# Minibinder Substitutions Against a RelE/ParE Family Toxin

The target is a type II toxin-antitoxin system RelE/ParE family toxin from Bacteroidota.

Target sequence: MRVNWSKAALSQLEKALDFISGQGFIDYAIEVEDGIVSRIENLPENYNIYPIDKYKNGNDGSFRAFEFNEYRVSYRIKKSEIKILRIRHTSRKPLNY

Starting binder sequence: MALSKRERIRRLEREMRAEVERNVRRGSSFREARRDLRRLLREFNRRNPDPELRNRAGRLYLLMRFLFVEEREEARRRRRR

Folding the sequences together gives this model.
């Protein structure tokens, strides 16, 4: 089982880290990047440890999410892959998808 | 002869780009690519305690992390064709 990043998730993480580093907090931006990516890379071994994503409409139990340092990471468990769907700051209005 | 701050960052960028290319070519995991890029960043920060250089090197590291992901995704798409 492998990790597959959607273009949206990559763009969202890039924008988040650009925002943090642009505020002058480079060490924190690195911490956020390391923590999010480490948790994502560990998902093939531990994909069921995070809760079902309450923002996913019609969720059949395959859509899950975790939060780290005020970012919510949404992913889907598929037969041969873990797909990373979106990464959003938790202070933003939640969006159903 | 001491290298300017600009030249030191330019050298780090070349080194990090080479690491990205190598890791994409060999099919590295995110963890493996992170380790290799982190080593370059830590060594640079040890040699260059200046806060300006630390900030610039850290941002370069983050850029190279994204470059690795993008290049790996592009390589994966080519194999599907």

All structures and effects on binding here are computed estimates, not laboratory measurements.

## The end and middle of binder helix 3

Q: The starting binder is the first template, the design to beat. Its R77 lies near the similarly charged target K7. Would the R77P variant be expected to outcompete it?

A: No, it is predicted to lose. P77 makes no lasting target contact, and the binder shifts position. Proline removes the charge repulsion but probably distorts the helix, since it cannot donate a backbone hydrogen bond.

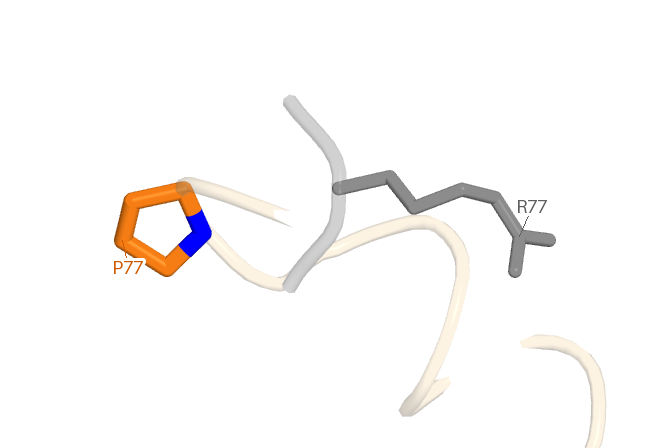
R77P, with the old binder overlaid on the new pose, the old side chain gray and the new one orange; target residues, otherwise blue, are too distant to appear. Only one of the repeated predictions is pictured each time, with dashes for its possible hydrogen bonds; the text goes by what most predictions agree on, which may be fewer bonds.

Q: Binder R59 rests against target S21 and I26. Is predicted binding enhanced by R59Q?

A: No, it is diminished in the model. Q59 keeps I26 but loses S21, suggesting that arginine's reach is useful in this template.

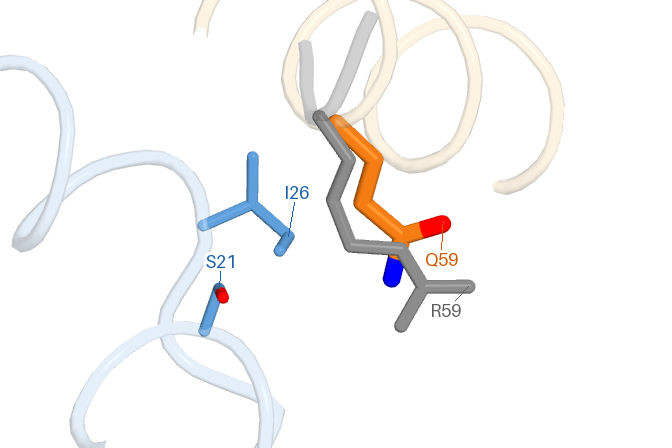
R59Q with target S21 and I26.

## Binder helix 2

Q: Binder F30 packs against target W5, V37 and E41. Is F30Y predicted to be a better binder, a worse binder or equivalent?

A: Roughly equivalent by prediction, so the template stays. Y30 keeps W5 and V37 but loses E41, while binder R34 gains a salt bridge to target E33. Gains and losses may balance here.

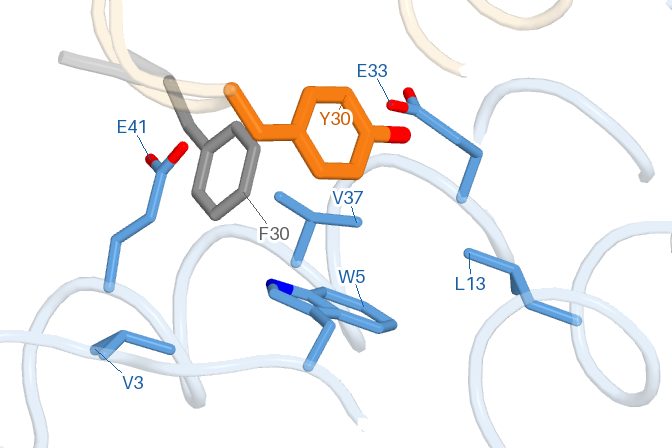
F30Y with nearby target residues, including W5, V37 and E41.

## Around target I26 and D27

Q: Binder R54, early in helix 3, forms a salt bridge with target D27. How does R54E alter the modelled interaction?

A: The predicted interaction is greatly diminished, and no reliable binding arrangement emerges. Reversing the charge probably turns attraction to D27 into repulsion.

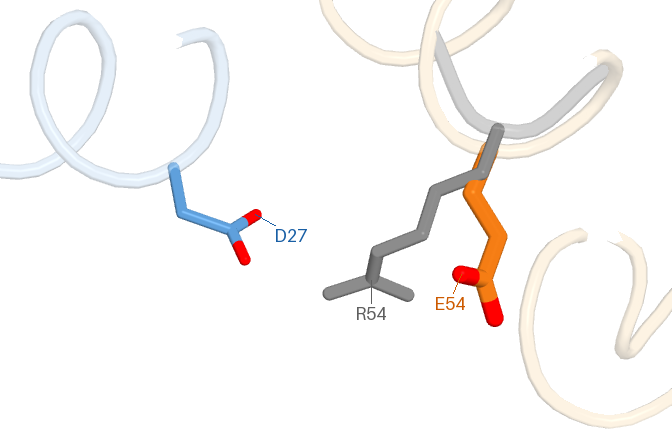
R54E with target D27.

Q: R59T replaces the binder arginine that touches target S21 and I26. Compared with the template, has predicted binding improved?

A: No, predicted binding has declined sharply, and the binder cannot be placed with confidence. Threonine is shorter than glutamine and its branched side chain suits helices poorly, which may explain the larger penalty.

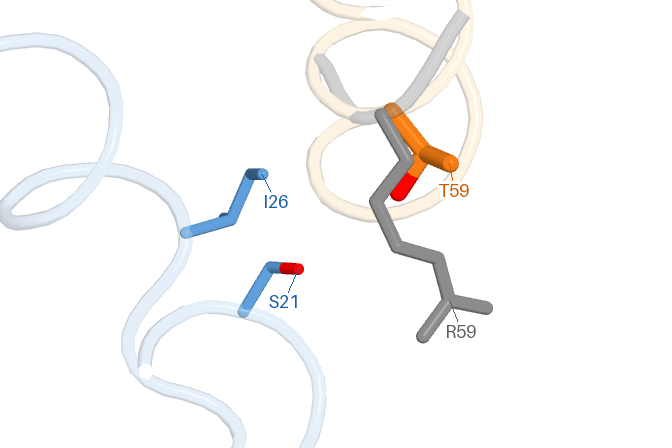
R59T with target S21 and I26.

Q: Binder G58, in helix 3, only grazes target I26 and I30. Does G58E undermine what the template is predicted to do well?

A: Yes, it severely undermines predicted binding, leaving the binder's position uncertain. Glycine probably lets the helix approach these isoleucines closely, whereas glutamate would force bulk and charge into a tight, nonpolar space.

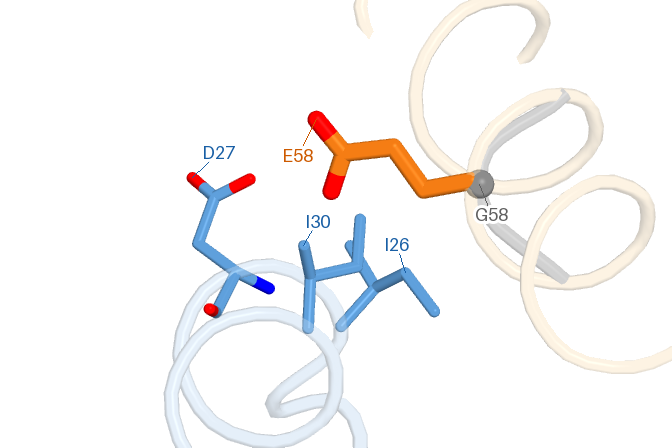
G58E overlaid on the template's pose, with target I26, D27 and I30.

## Along binder helix 3

Q: Binder R76 lies against target R2, although both are positive. Would the R76E variant be expected to outcompete the template?

A: No, it is predicted to lose. E76 forms no stable contact, despite having the opposite charge to R2. Arginine's long side chain may supply packing that outweighs the repulsion.

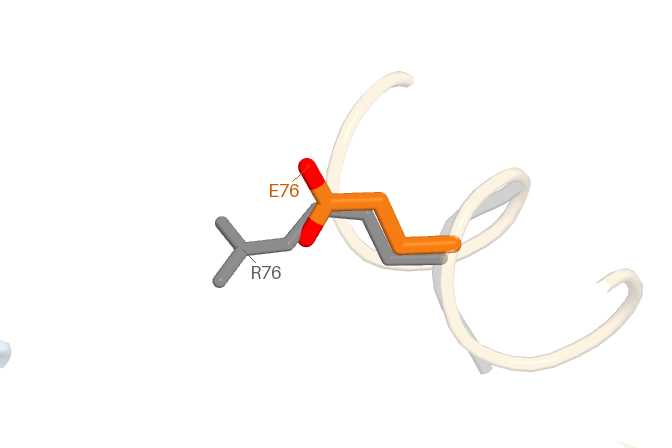
R76E, with the old binder overlaid on the new pose and no target residue near enough to draw.

Q: Binder L62 packs against target L17, I30 and E33, while binder E73 brushes target N4. Is predicted binding enhanced by L62M together with E73Y?

A: No, computed binding is diminished. M62 touches target L17, A29 and I30, and Y73 reaches target L10. Flexible methionine might fit less snugly, or tyrosine might be too bulky, but neither substitution is tested alone.

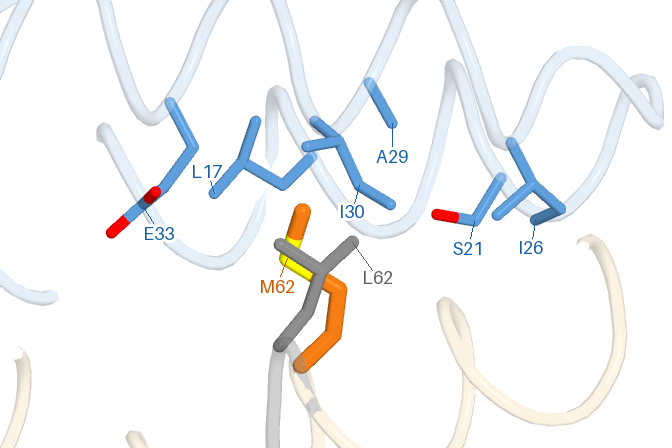
L62M with nearby target residues, including L17, A29, I30 and E33.

Q: Binder Y61 leans on target I30. How does Y61L rate in prediction: better binder, worse binder or equivalent?

A: It is predicted to be a far worse binder, with no dependable pose. Leucine is hydrophobic too, so the size and flat shape of the tyrosine ring, or its hydroxyl, probably matter.

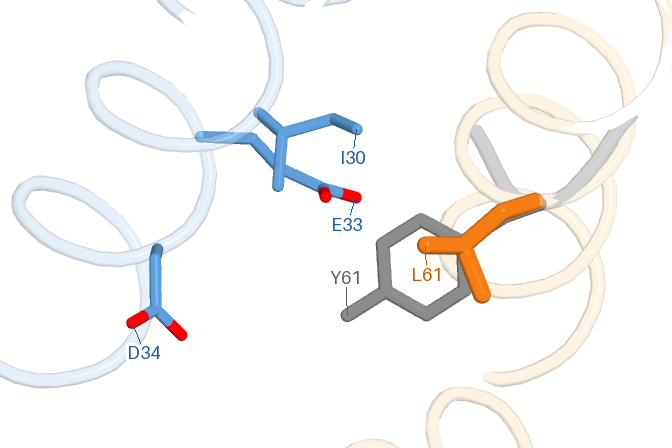
Y61L with target I30, E33 and D34.

Q: Binder L63 has no persistent contact with the target. How does L63K alter the modelled interaction?

A: The predicted interaction is enhanced, and this variant becomes the template. K63 has no persistent contact here either, so contacts do not explain the gain. Lysine may better suit an exposed position facing an acidic part of the target.

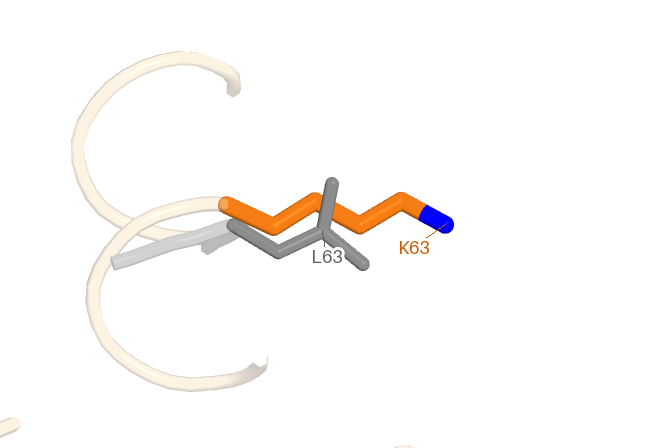
L63K, with no target residue near enough to draw.

## Near the target's first strand and L10

Q: Binder E73 lightly touches target R2, V3 and N4. Compared with the template, does E73Q improve predicted binding?

A: Yes, predicted binding improves greatly, and E73Q joins L63K in the template. Q73 packs against target N4 and W5 and hydrogen-bonds to the W5 backbone. Unlike charged glutamate, glutamine can donate as well as accept hydrogen bonds, which probably suits this strand edge.

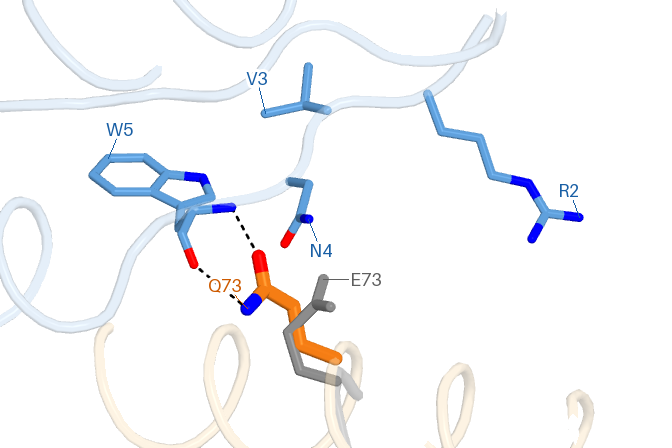
E73Q with target R2, V3, N4 and W5.

Q: In helix 3, binder V69 now touches target W5 and L10, and binder R80 sits near the like charge of target R2. Does combining V69L and R80A undermine the template's predicted binding?

A: No, it is predicted to build on it, and both substitutions are carried forward. L69 packs against target V37, while A80 has no regular partner. Binder F30 now meets target E33 and V37 instead of E41, and binder R59 touches target I26 instead of S21. Better hydrophobic filling, reduced repulsion or both could be responsible.

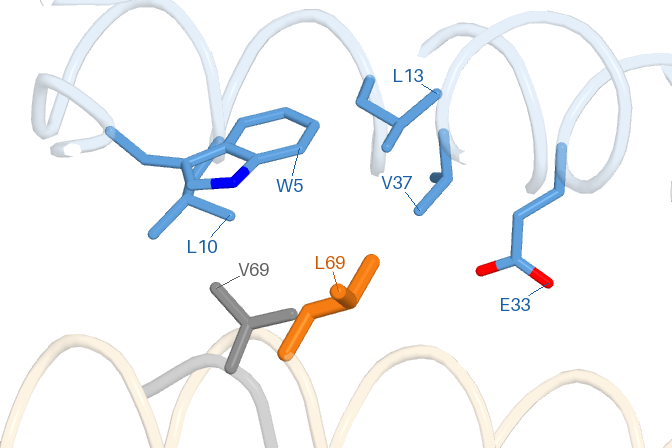
V69L with target W5, L10, L13, E33 and V37.

## The rim at target I26

Q: Binder N55, early in helix 3, makes only glancing contact with target I26. Would the N55R variant be expected to outcompete the template?

A: Plausibly not; they look evenly matched in prediction, and N55 stays. R55 finds no steady partner, so its extra length and charge apparently add little.

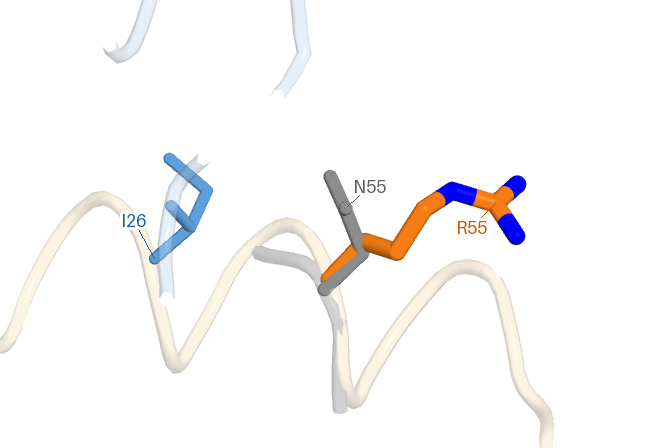
N55R with target I26.

Q: Binder R59 now packs against target I26 alone. Is predicted binding enhanced by R59Q in this template?

A: No, predicted binding is essentially unaltered, and R59 stays. Q59 preserves the I26 contact. The same substitution may have been costly earlier because there was still an S21 contact to lose.

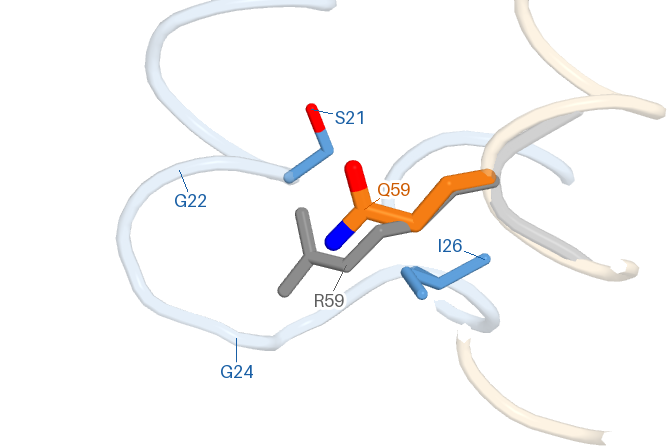
R59Q with target S21, G22, G24 and I26.

## Binder helix 2 and the start of helix 3

Q: Binder F30 now rests on target E33 and V37, while binder N55 skims target I26. Is F30Y with N55R predicted to be better, worse or equivalent?

A: It is a worse binder in the model. Y30 keeps V37 but trades E33 for target E41, and R55 only skims I26. Since N55R alone changes little, tyrosine is the likelier cause.

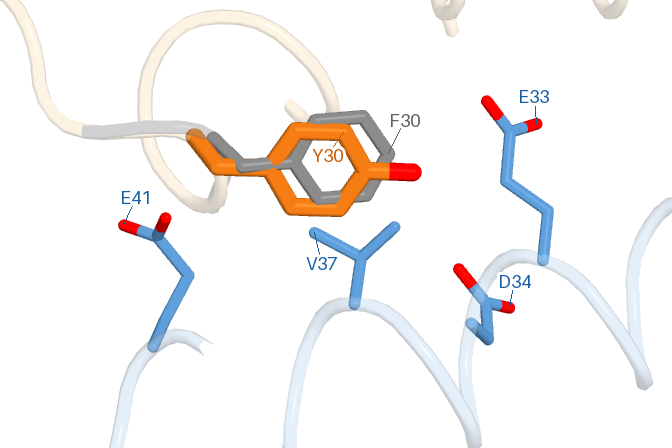
F30Y in the paired variant, with target E33, D34, V37 and E41.

Q: How does F30Y alone, replacing the ring that touches target E33 and V37, alter the modelled interaction?

A: The predicted interaction is greatly diminished. Y30 again contacts target V37 and E41. The starting binder tolerates this substitution, so the revised packing may leave less room for a polar hydroxyl. The contacts do not explain why the loss is smaller with N55R present.

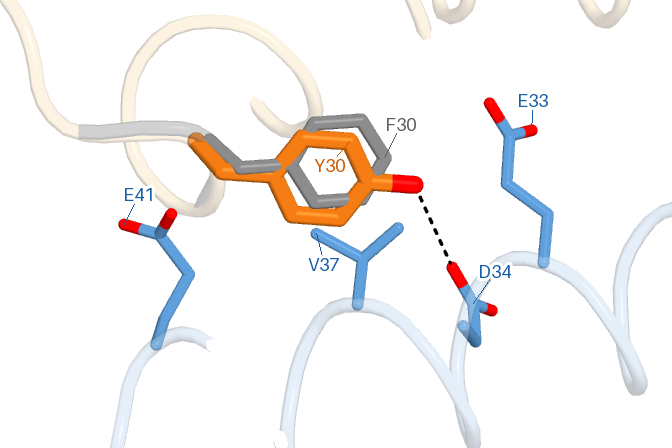
F30Y with target E33, D34, V37 and E41.

Q: Binder N45, in helix 2, has no stable target contact, and binder R59 touches target I26. Compared with the template, does N45E with R59Q improve predicted binding?

A: No, predicted binding is on a par, and neither substitution is kept. E45 gains no lasting contact and Q59 retains I26, so the interface probably changes little.

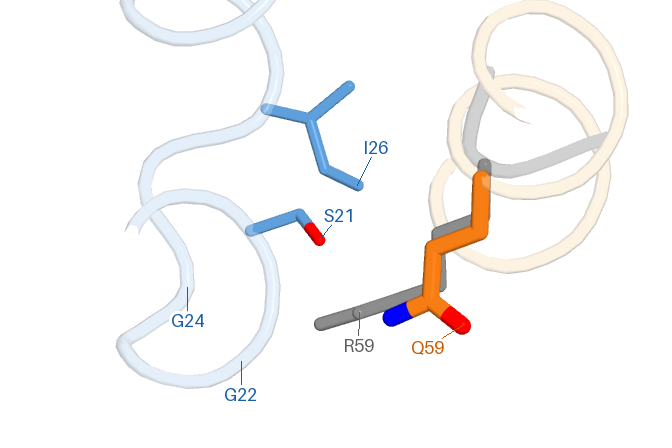
R59Q in the paired variant, with target S21, G22, G24 and I26.

## What this target wants from a binder

The best design overall carries L63K, V69L, E73Q and R80A. It is predicted to bind far better than the starting binder, with a confidently modelled interface.

Final binder sequence: MALSKRERIRRLEREMRAEVERNVRRGSSFREARRDLRRLLREFNRRNPDPELRNRAGRLYLKMRFLFLEERQEARRRRAR

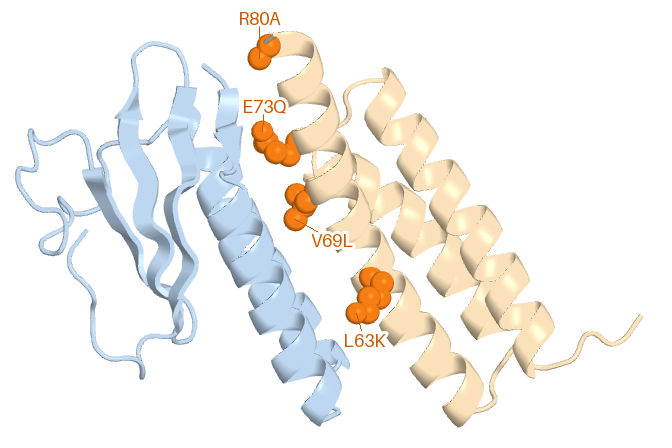
The final complex, with the target pale blue, the binder pale orange and the side chains that differ from the start as orange spheres.

The predictions favor a hydrophobic center against the target's helices. Binder F30 and L69 cover target V37, binder Y61 and L62 meet target I30, and binder F66 lies on target L10, L13 and E14. Phenylalanine is preferred to tyrosine at position 30 in the final setting, tyrosine to leucine at 61, and tiny glycine to glutamate at 58. The support for L69 is shared with A80.

At the target's first strand, the predictions favor hydrogen bonding, above all from binder Q73, which bonds to target N4 and the W5 backbone in the final model. Binder R76 and R77 reach the backbones of target V3 and W5, respectively, so a nearby like charge is not enough reason to remove them.

Around the center, the predictions favor positive side chains facing the target's acidic residues. The final model has salt bridges from binder R34 to target D34, binder K63 to target D18, binder R65 to target E33 and D34, and binder R72 to target E41.

In the templates where they are tried, the predictions argue against glutamate at binder positions 54, 58 and 76, threonine at 59, proline at 77, and L62M paired with E73Y. As F30Y and R59Q show, a substitution's predicted effect can change once other parts of the interface change.